The target was a DUF7659 family protein from Staphylococcus epidermidis, of which the sequence may represent one domain.

Target sequence: MEKTIAEMKERHREEINNLPMAFAFNNKQLQEGLEKLSASKDEVVGIGAGGFMKKEDVHLLNDTLLRHEKELKLLKNN

Starting nanobody, numbered sequentially along the chain: QVQLVESGGGLVQAGGSLRLSCAASGFTYTDYTMWWYRQAPGKEREWVAAIDQIRGDTWYADSVKGRFTISRDNAKNTVYLQMNSLKPEDTAVYYCNVLLRDDSGQFHLYWGQGTQVTVSA

This is the structural model for those sequences.
């Protein structure tokens, strides 16, 4: 576990950025994102702000966010 | 402050129906996803249904597909879960949550307190 909040937040950002997500604001970007995820349109679910993930993977985002919240609370000791 | 308030839980016989409500308030973001999760005793929370705020698209877990329907009333800022053909294995605390992505690209996850659904044989 990191010693500082800044170091922990950097790891948290990296972990989010490495999740199997794609973002699209037009049809071309949608097709590129589906290809990146190796998915058809019917296999994905929206996660906000143009983002999407495979339905089977969405738990990875929620689980990661819950773990990040717990880790920050432990480090802050408040 | 973000508030999510679930209601509509209760005791129902197998084969019955319930409608859960989640009233949302306290945030100004418009691009978010509303979710229903559930947690049975001794199990991890699992995803049940989702609705996208912008497009209104809906998604369901395989275990509830065809039995549950998620819907939204924009005027009341409320999301519903219509649960039909209930089975004892649907017994759980049902949670509403909101997944937001802010302007900087950061995700925020907010949970309600939950509402108990009990389905008797």
């Amino acid at each position: 576990m990191e010693k500082t909040i800044a170091e922990m937040k950097e790891r948290h950002r990296e972990e989010i950025n490495n999740l199997p997500m794609a973002f699209a604001f037009n049809n071309k970007q949608l097709q590129e994102g589906l290809e990146k995820l190796s998915a058809s349109k019917d296999e994905v679910v929206g996660i906000g702000a143009g983002g999407f993930m495979k339905k089977e993977d969405v738990h990875l985002l929620n689980d990661t966010l819950l773990r990040h919240e717990k880790e920050l609370k432990l480090l802050k000791n408040n | 402050q973000v508030q999510l308030v679930e209601s509509g839980g209760g005791l129902v016989q197998a084969g019955g129906s319930l409608r859960l409500s989640c009233a949302a308030s306290g945030f100004t973001y418009t691009d978010y996803t509303m979710w229903w999760y559930r947690q049975a005793p001794g199990k991890e929370r699992e995803w049940v249904a989702a609705i996208d705020q912008i497009r209104g698209d809906t998604w369901y877990a395989d275990s509830v597909k065809g039995r549950f329907t998620i819907s939204r009333d924009n005027a009341k800022n409320t999301v519903y879960l219509q649960m039909n053909s209930l089975k004892p294995e649907d017994t759980a605390v049902y949670y509403c949550n909101v997944l937001l992505r802010d302007d900087s690209g950061q995700f925020h996850l907010y949970w309600g307190q939950g509402t108990q659904v009990t389905v008797s044989a």

All structures were modelled, and designs were judged by a predicted interface score rather than by measured affinity.

The first variant carried p.Phe107Ala in the binder's CDR3, where phenylalanine had rested against target Ile16, Met21, Ile47, Leu61 and Leu65. It was inferior by the score, and the starting nanobody remained the working design. No reliable complex was predicted, probably because a methyl group could not fill the hydrophobic site occupied by the ring.

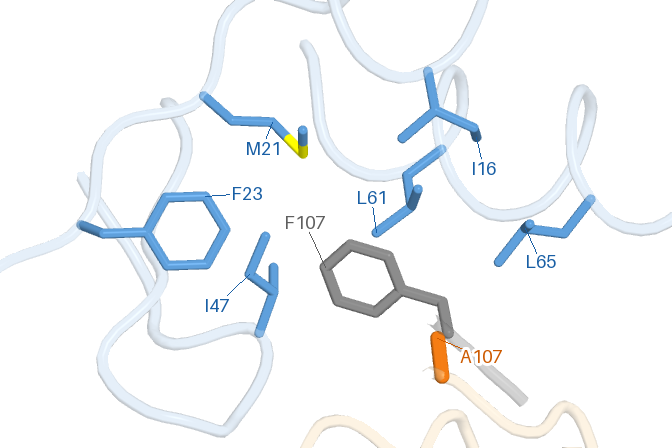
The p.Phe107Ala site, with the old side chain in gray, the new one in orange and target residues, including Ile16, Met21 and Leu61, in blue. Each close-up shows one of several predicted models, with close polar atoms joined by dashes; a bond that most other predictions lack is treated as absent in the text.

In CDR1, p.Thr33Glu replaced a threonine that hydrogen-bonded to the backbone of target Gly46. This variant also scored as inferior and was dropped. Its binding mode was uncertain, but a longer, charged side chain may have been hard to accommodate against the nonpolar target strand.

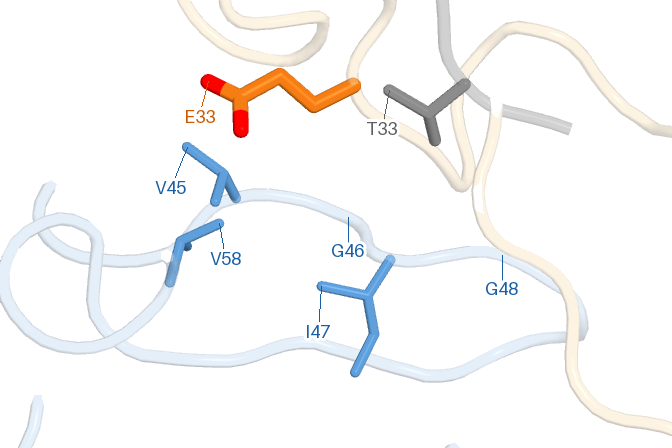
The p.Thr33Glu substitution beside target Val45, Gly46 and Ile47.

Next, p.Tyr32Leu in CDR1 was paired with p.Leu99Val in CDR3. Tyr32 had no consistent target contact, while Leu99 lay against target Ile47 and Leu61. The pair was superior by the score and entered the working design. Leu32 only grazed target Gly46, whereas Val99 met target Leu61, Asn62 and Leu65, and binder Arg55 gained a hydrogen bond to the target Val44 backbone. The shorter valine may have let the binder settle against the helix, although neither substitution was tested alone.

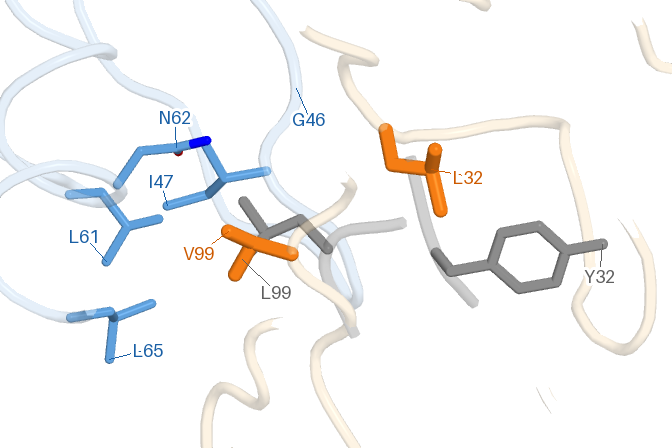
The p.Leu99Val and p.Tyr32Leu substitutions with target Gly46, Leu61, Asn62 and Leu65.

Another variant combined p.Asp31Asn in CDR1 with the reversion p.Val99Leu. Asp31 had hydrogen-bonded to the backbone of target Gly48 and Ala49, and Val99 held the helix contacts just described. By the score, the result was far inferior, and it was discarded. Without a dependable model, the loss could not be divided between the altered loop chemistry at 31 and the added bulk at 99.

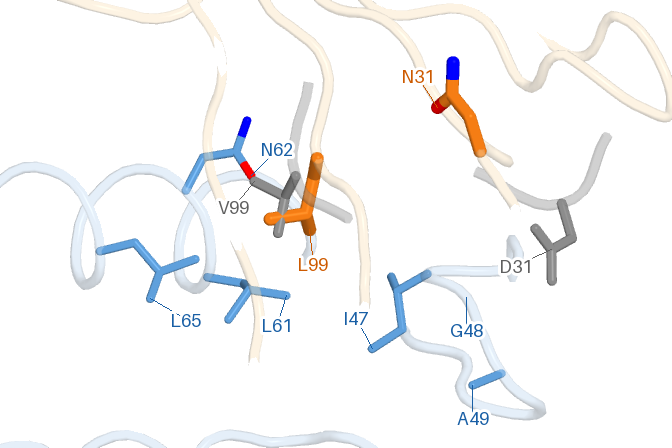
The p.Val99Leu and p.Asp31Asn substitutions with target Gly48, Ala49, Leu61 and Leu65.

The substitutions p.Thr33Ser and p.Phe107Asp altered both the hydrogen-bond partner of target Gly46 and the ring in the target's hydrophobic site. Together they proved far inferior and were rejected. No convincing complex emerged. Serine retained a hydroxyl, so the carboxylate placed among nonpolar side chains was the likelier, though unproven, cause.

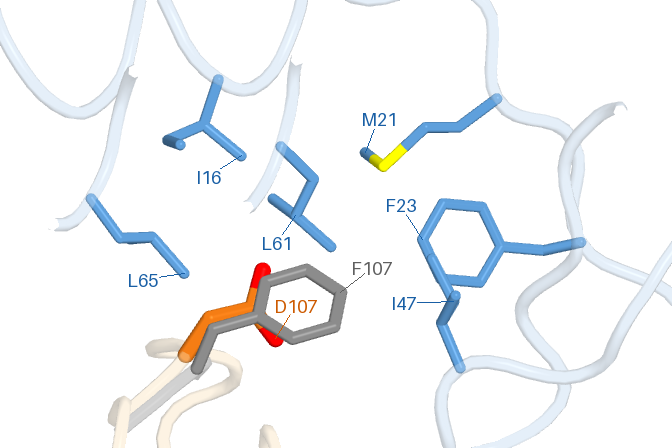
The p.Phe107Asp substitution amid target Ile16, Met21, Ile47, Leu61 and Leu65.

Within CDR3, p.Arg101Leu was combined with p.Leu109Tyr. Arg101 had touched target Phe23 and Ala49 and hydrogen-bonded to the latter's backbone, while Leu109 lay on target Leu65, Leu66 and Glu69. The score placed this variant far below the working design, which was kept. The binder could not be positioned reliably. Leucine lacked a side-chain hydrogen-bond donor and tyrosine may have crowded the helix, so either could have contributed.

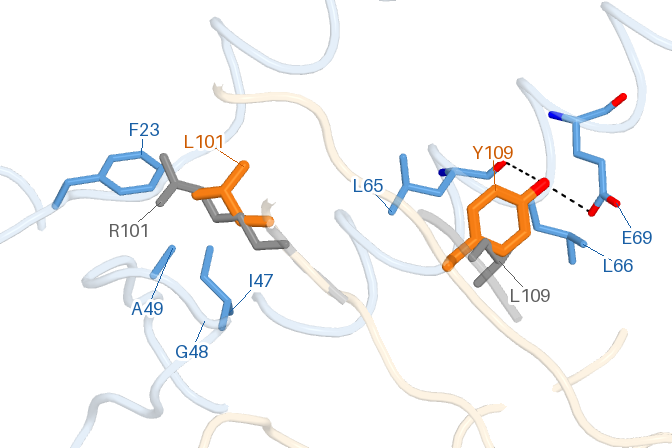
The p.Leu109Tyr and p.Arg101Leu substitutions with target Phe23, Ala49, Leu65 and Leu66.

Two binder arginines were then replaced, by p.Arg55Gly in CDR2 and p.Arg101Asn in CDR3. They had hydrogen-bonded to the backbone of target Val44 and Ala49, respectively. This variant was far inferior by the score and was set aside. Its placement was unresolved, but asparagine could still donate hydrogen bonds, whereas glycine removed the side chain and may have loosened CDR2.

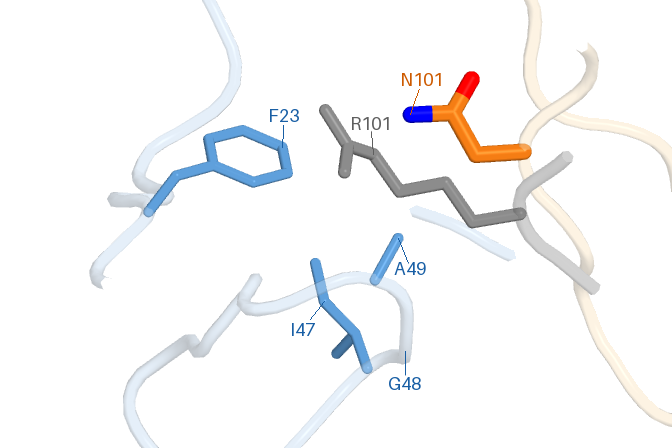
The p.Arg101Asn substitution near target Phe23, Gly48 and Ala49.

The same p.Arg101Asn was next paired with p.Thr33Val, giving up the arginine's contacts with target Phe23 and Ala49 and the threonine's bond to target Gly46. The combination scored as superior, and both substitutions were carried forward. Val33, similar to threonine in shape but nonpolar, rested on target Val45. Asn101 lay against target Gly48 and Ala49 and hydrogen-bonded to the Gly48 backbone. Their individual shares were unknown, but the tolerance of asparagine here suggested that losing Arg55 had harmed the preceding variant.

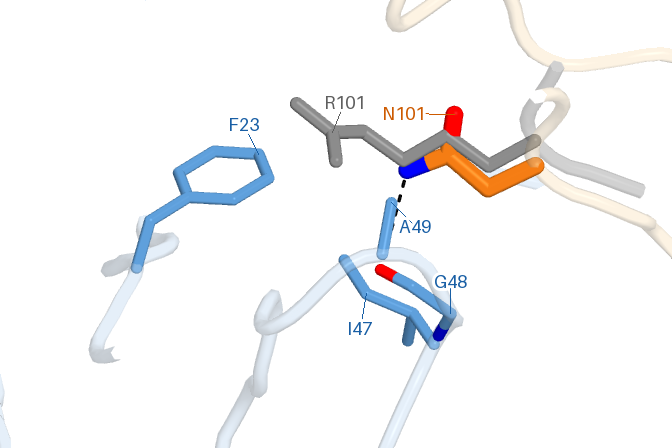
The p.Arg101Asn substitution beside target Gly48 and Ala49.

The single substitution p.Arg55Met removed an arginine that hydrogen-bonded to the backbone of target Asp42 and Val44 but sat near the like charge of target Lys55. It was far inferior by the score and was not retained. Met55 found no lasting contact, and binder Asn101 lost its hold on target Gly48. The backbone bonds, which methionine could not supply, apparently outweighed any repulsion.

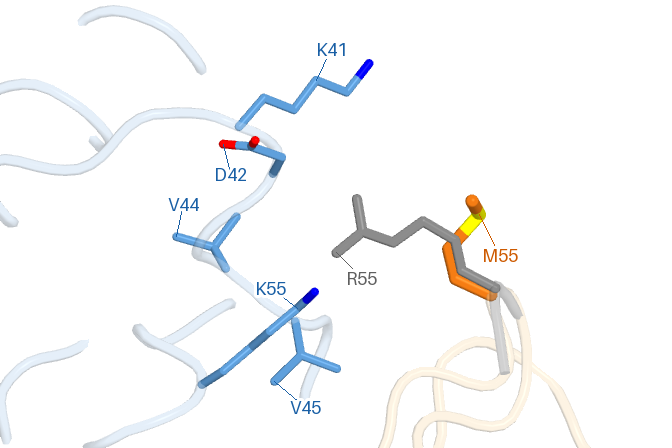
The p.Arg55Met substitution with target Asp42, Val44 and Lys55.

With p.Leu32Met, a residue that merely brushed target Gly46 became more flexible. The score was essentially unchanged, and leucine stayed. Methionine made the same marginal contact, suggesting little preference between the two, and a new bond from binder Arg55 to the target Lys41 backbone brought no evident benefit.

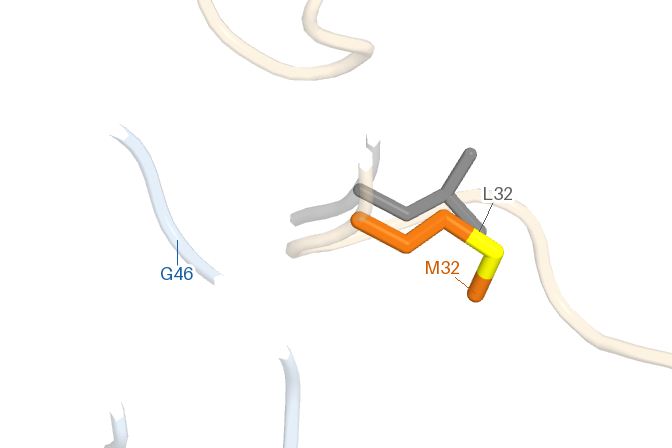
The p.Leu32Met substitution near target Gly46.

A further variant joined p.Asp52His in CDR2 to p.Leu109Pro. Asp52 had touched target Val45, and Leu109 target Leu65 and Leu66. The pair was far inferior and was abandoned. No trustworthy complex was obtained. Proline may have distorted the CDR3 backbone, although the effect of histidine could not be separated.

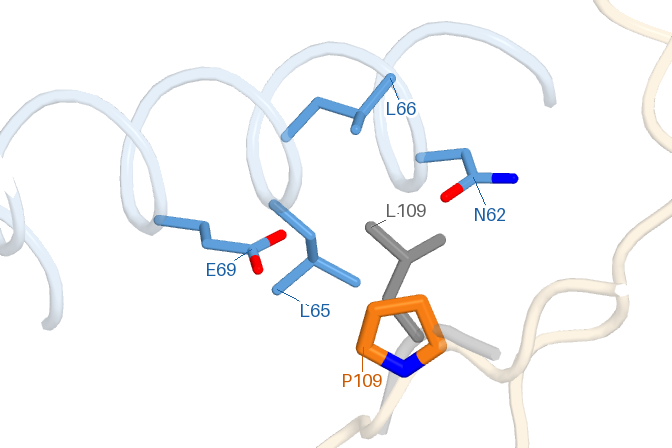
The p.Leu109Pro substitution with target Leu65 and Leu66.

The substitutions p.Asp52Asn and p.Asp57Thr neutralized two CDR2 aspartates, the first lying on target Val45 and the second forming a salt bridge with target Lys55. By the score they were far inferior, leaving the working design unchanged. The binding mode was again uncertain. Loss of the salt bridge was a plausible cause, especially with binder Arg55 close to the same lysine.

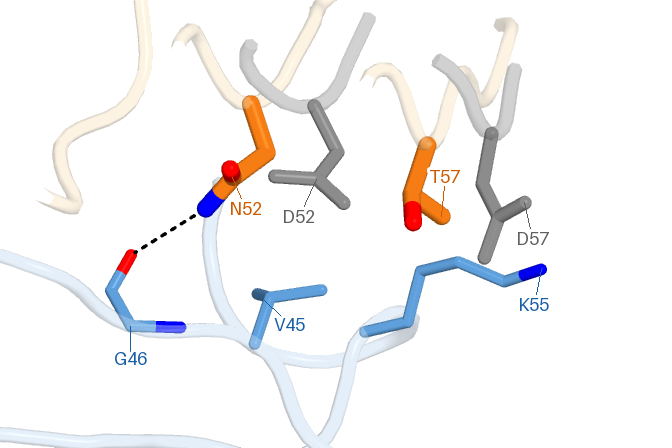
The p.Asp57Thr and p.Asp52Asn substitutions with target Val45 and Lys55.

Position 52 was then changed alone, with p.Asp52Tyr replacing the carboxylate beside target Val45. This variant was far superior by the score and became the working design. Tyr52 covered target Val45 and Gly46 and hydrogen-bonded to the Gly46 backbone, although binder Asp31 lost its bond to target Gly48. Tyrosine probably suited a strand offering both nonpolar surface and exposed backbone, and the result showed that a negative charge at 52 was dispensable.

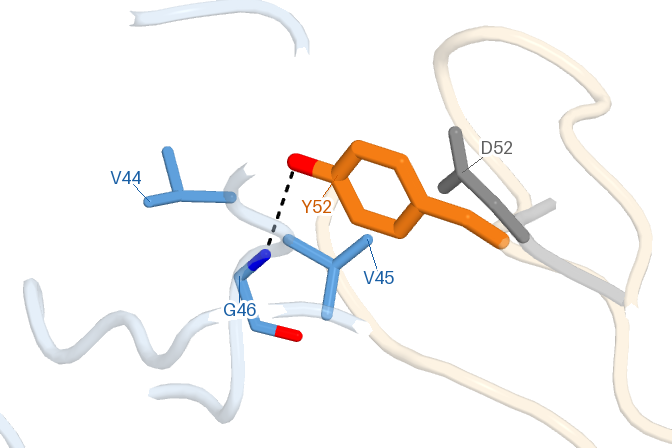
The p.Asp52Tyr substitution against target Val45 and Gly46.

The substitution p.Leu109Ile moved the branch point of a side chain now touching target Asn62, Leu65, Leu66 and Glu69. It scored as superior and was adopted. Ile109 kept all but Leu66, which binder framework Arg45 now contacted, and binder Tyr37 switched its hydrogen bond from target Asn62 to Asp63. A better fit along the helix was possible, but the contacts did not clearly explain the gain.

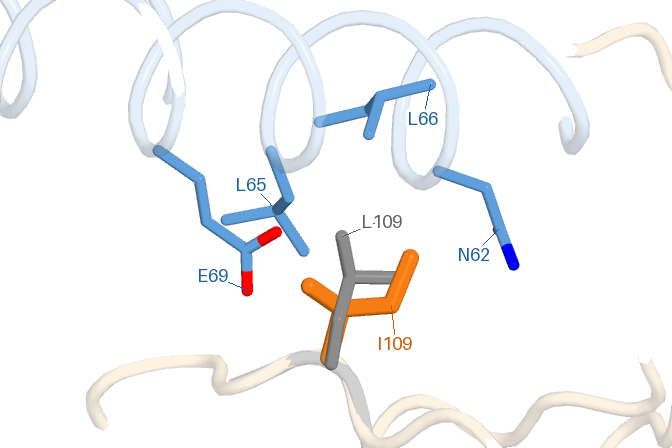
The p.Leu109Ile substitution along target Asn62, Leu65, Leu66 and Glu69.

A charge reversal, p.Arg55Glu, replaced the arginine bonded to the backbone of target Asp42 and Val44. The variant was inferior by the score, so arginine was kept. Glu55 made no persistent contact, despite the nearby target Lys55. As with methionine and glycine, the likely deficit was a side chain unable to donate hydrogen bonds to backbone carbonyls.

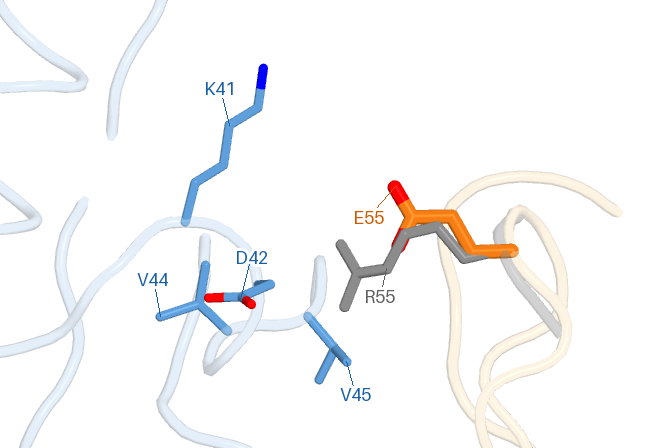
The p.Arg55Glu substitution near target Asp42 and Val44.

In CDR2, p.Tyr52Arg and p.Asp57Asn replaced the ring on target Val45 and Gly46 and the salt-bridge partner of target Lys55. The outcome was far inferior, and neither was kept. No credible complex was predicted. Losing the ring may have been costly, as may making the loop more positive beside a target lysine.

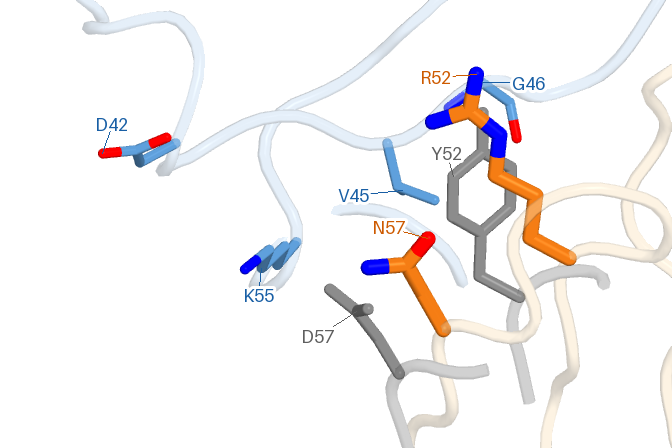
The p.Tyr52Arg and p.Asp57Asn substitutions with target Val45, Gly46 and Lys55.

With p.Ile109Phe, an aromatic ring replaced the isoleucine on target Asn62, Leu65 and Glu69. The score rated it far inferior, and isoleucine remained. Phe109 touched target Asn62, Leu65 and Leu66, but the binder lost the contacts from Arg45 to target Leu66 and from Tyr37 to target Asp63. The ring may have pushed the framework out of position, consistent with the earlier variant containing Tyr109.

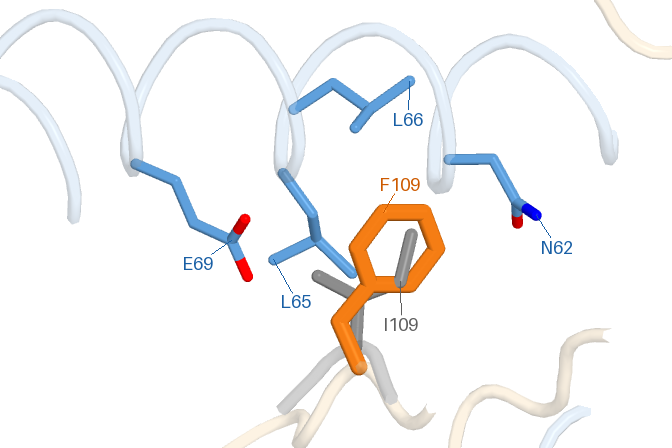
The p.Ile109Phe substitution along target Asn62, Leu65 and Leu66.

The pair p.Val33Leu and p.Val99Leu lengthened two valines, which had rested on target Val45 and on target Leu61 and Leu65, respectively. This variant was far inferior by the score and was discarded. Leu33 additionally reached target Ile47, but Leu99 kept only Leu61. Crowding seemed likely, though it could not be assigned to either position.

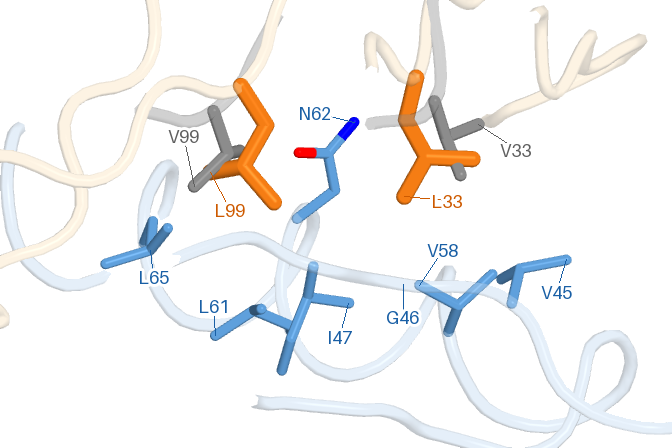
The p.Val99Leu and p.Val33Leu substitutions with target Val45, Ile47, Leu61 and Leu65.

The best design overall carried p.Tyr32Leu, p.Thr33Val, p.Asp52Tyr, p.Leu99Val, p.Arg101Asn and p.Leu109Ile. It was far superior to the starting nanobody by the score, and its interface was predicted with confidence.

Final sequence: QVQLVESGGGLVQAGGSLRLSCAASGFTYTDLVMWWYRQAPGKEREWVAAIYQIRGDTWYADSVKGRFTISRDNAKNTVYLQMNSLKPEDTAVYYCNVVLNDDSGQFHIYWGQGTQVTVSA

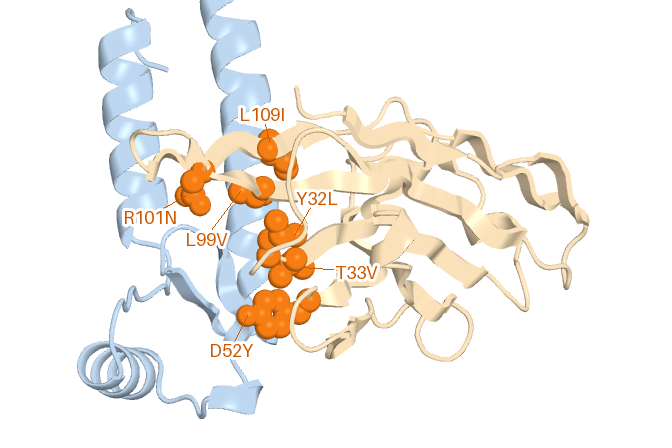
The final complex, with the target in pale blue, the binder in pale orange and side chains that differ from the start as orange spheres.

The predictions favored a binder that filled the target's hydrophobic site around Ile16, Met21, Ile47, Leu61 and Leu65 with Phe107, flanked by compact, branched Val99 and Ile109 on the helix. Along the target strand, they favored Val33 on Val45 and Tyr52 over Val45 and Gly46. At the edges, they favored Arg55 donating hydrogen bonds to the backbone of target Asp42 and Val44, Asp57 pairing with target Lys55, and Asn101 meeting target Gly48 and Ala49. The preferences for Val33, Asp57, Val99 and Asn101 rested on paired substitutions and were less certain. The models argued against a small or charged residue at 107, glutamate at 33, losing the donor at 55 and an aromatic ring at 109, and more tentatively against proline at 109 and extra bulk at 33 or 99.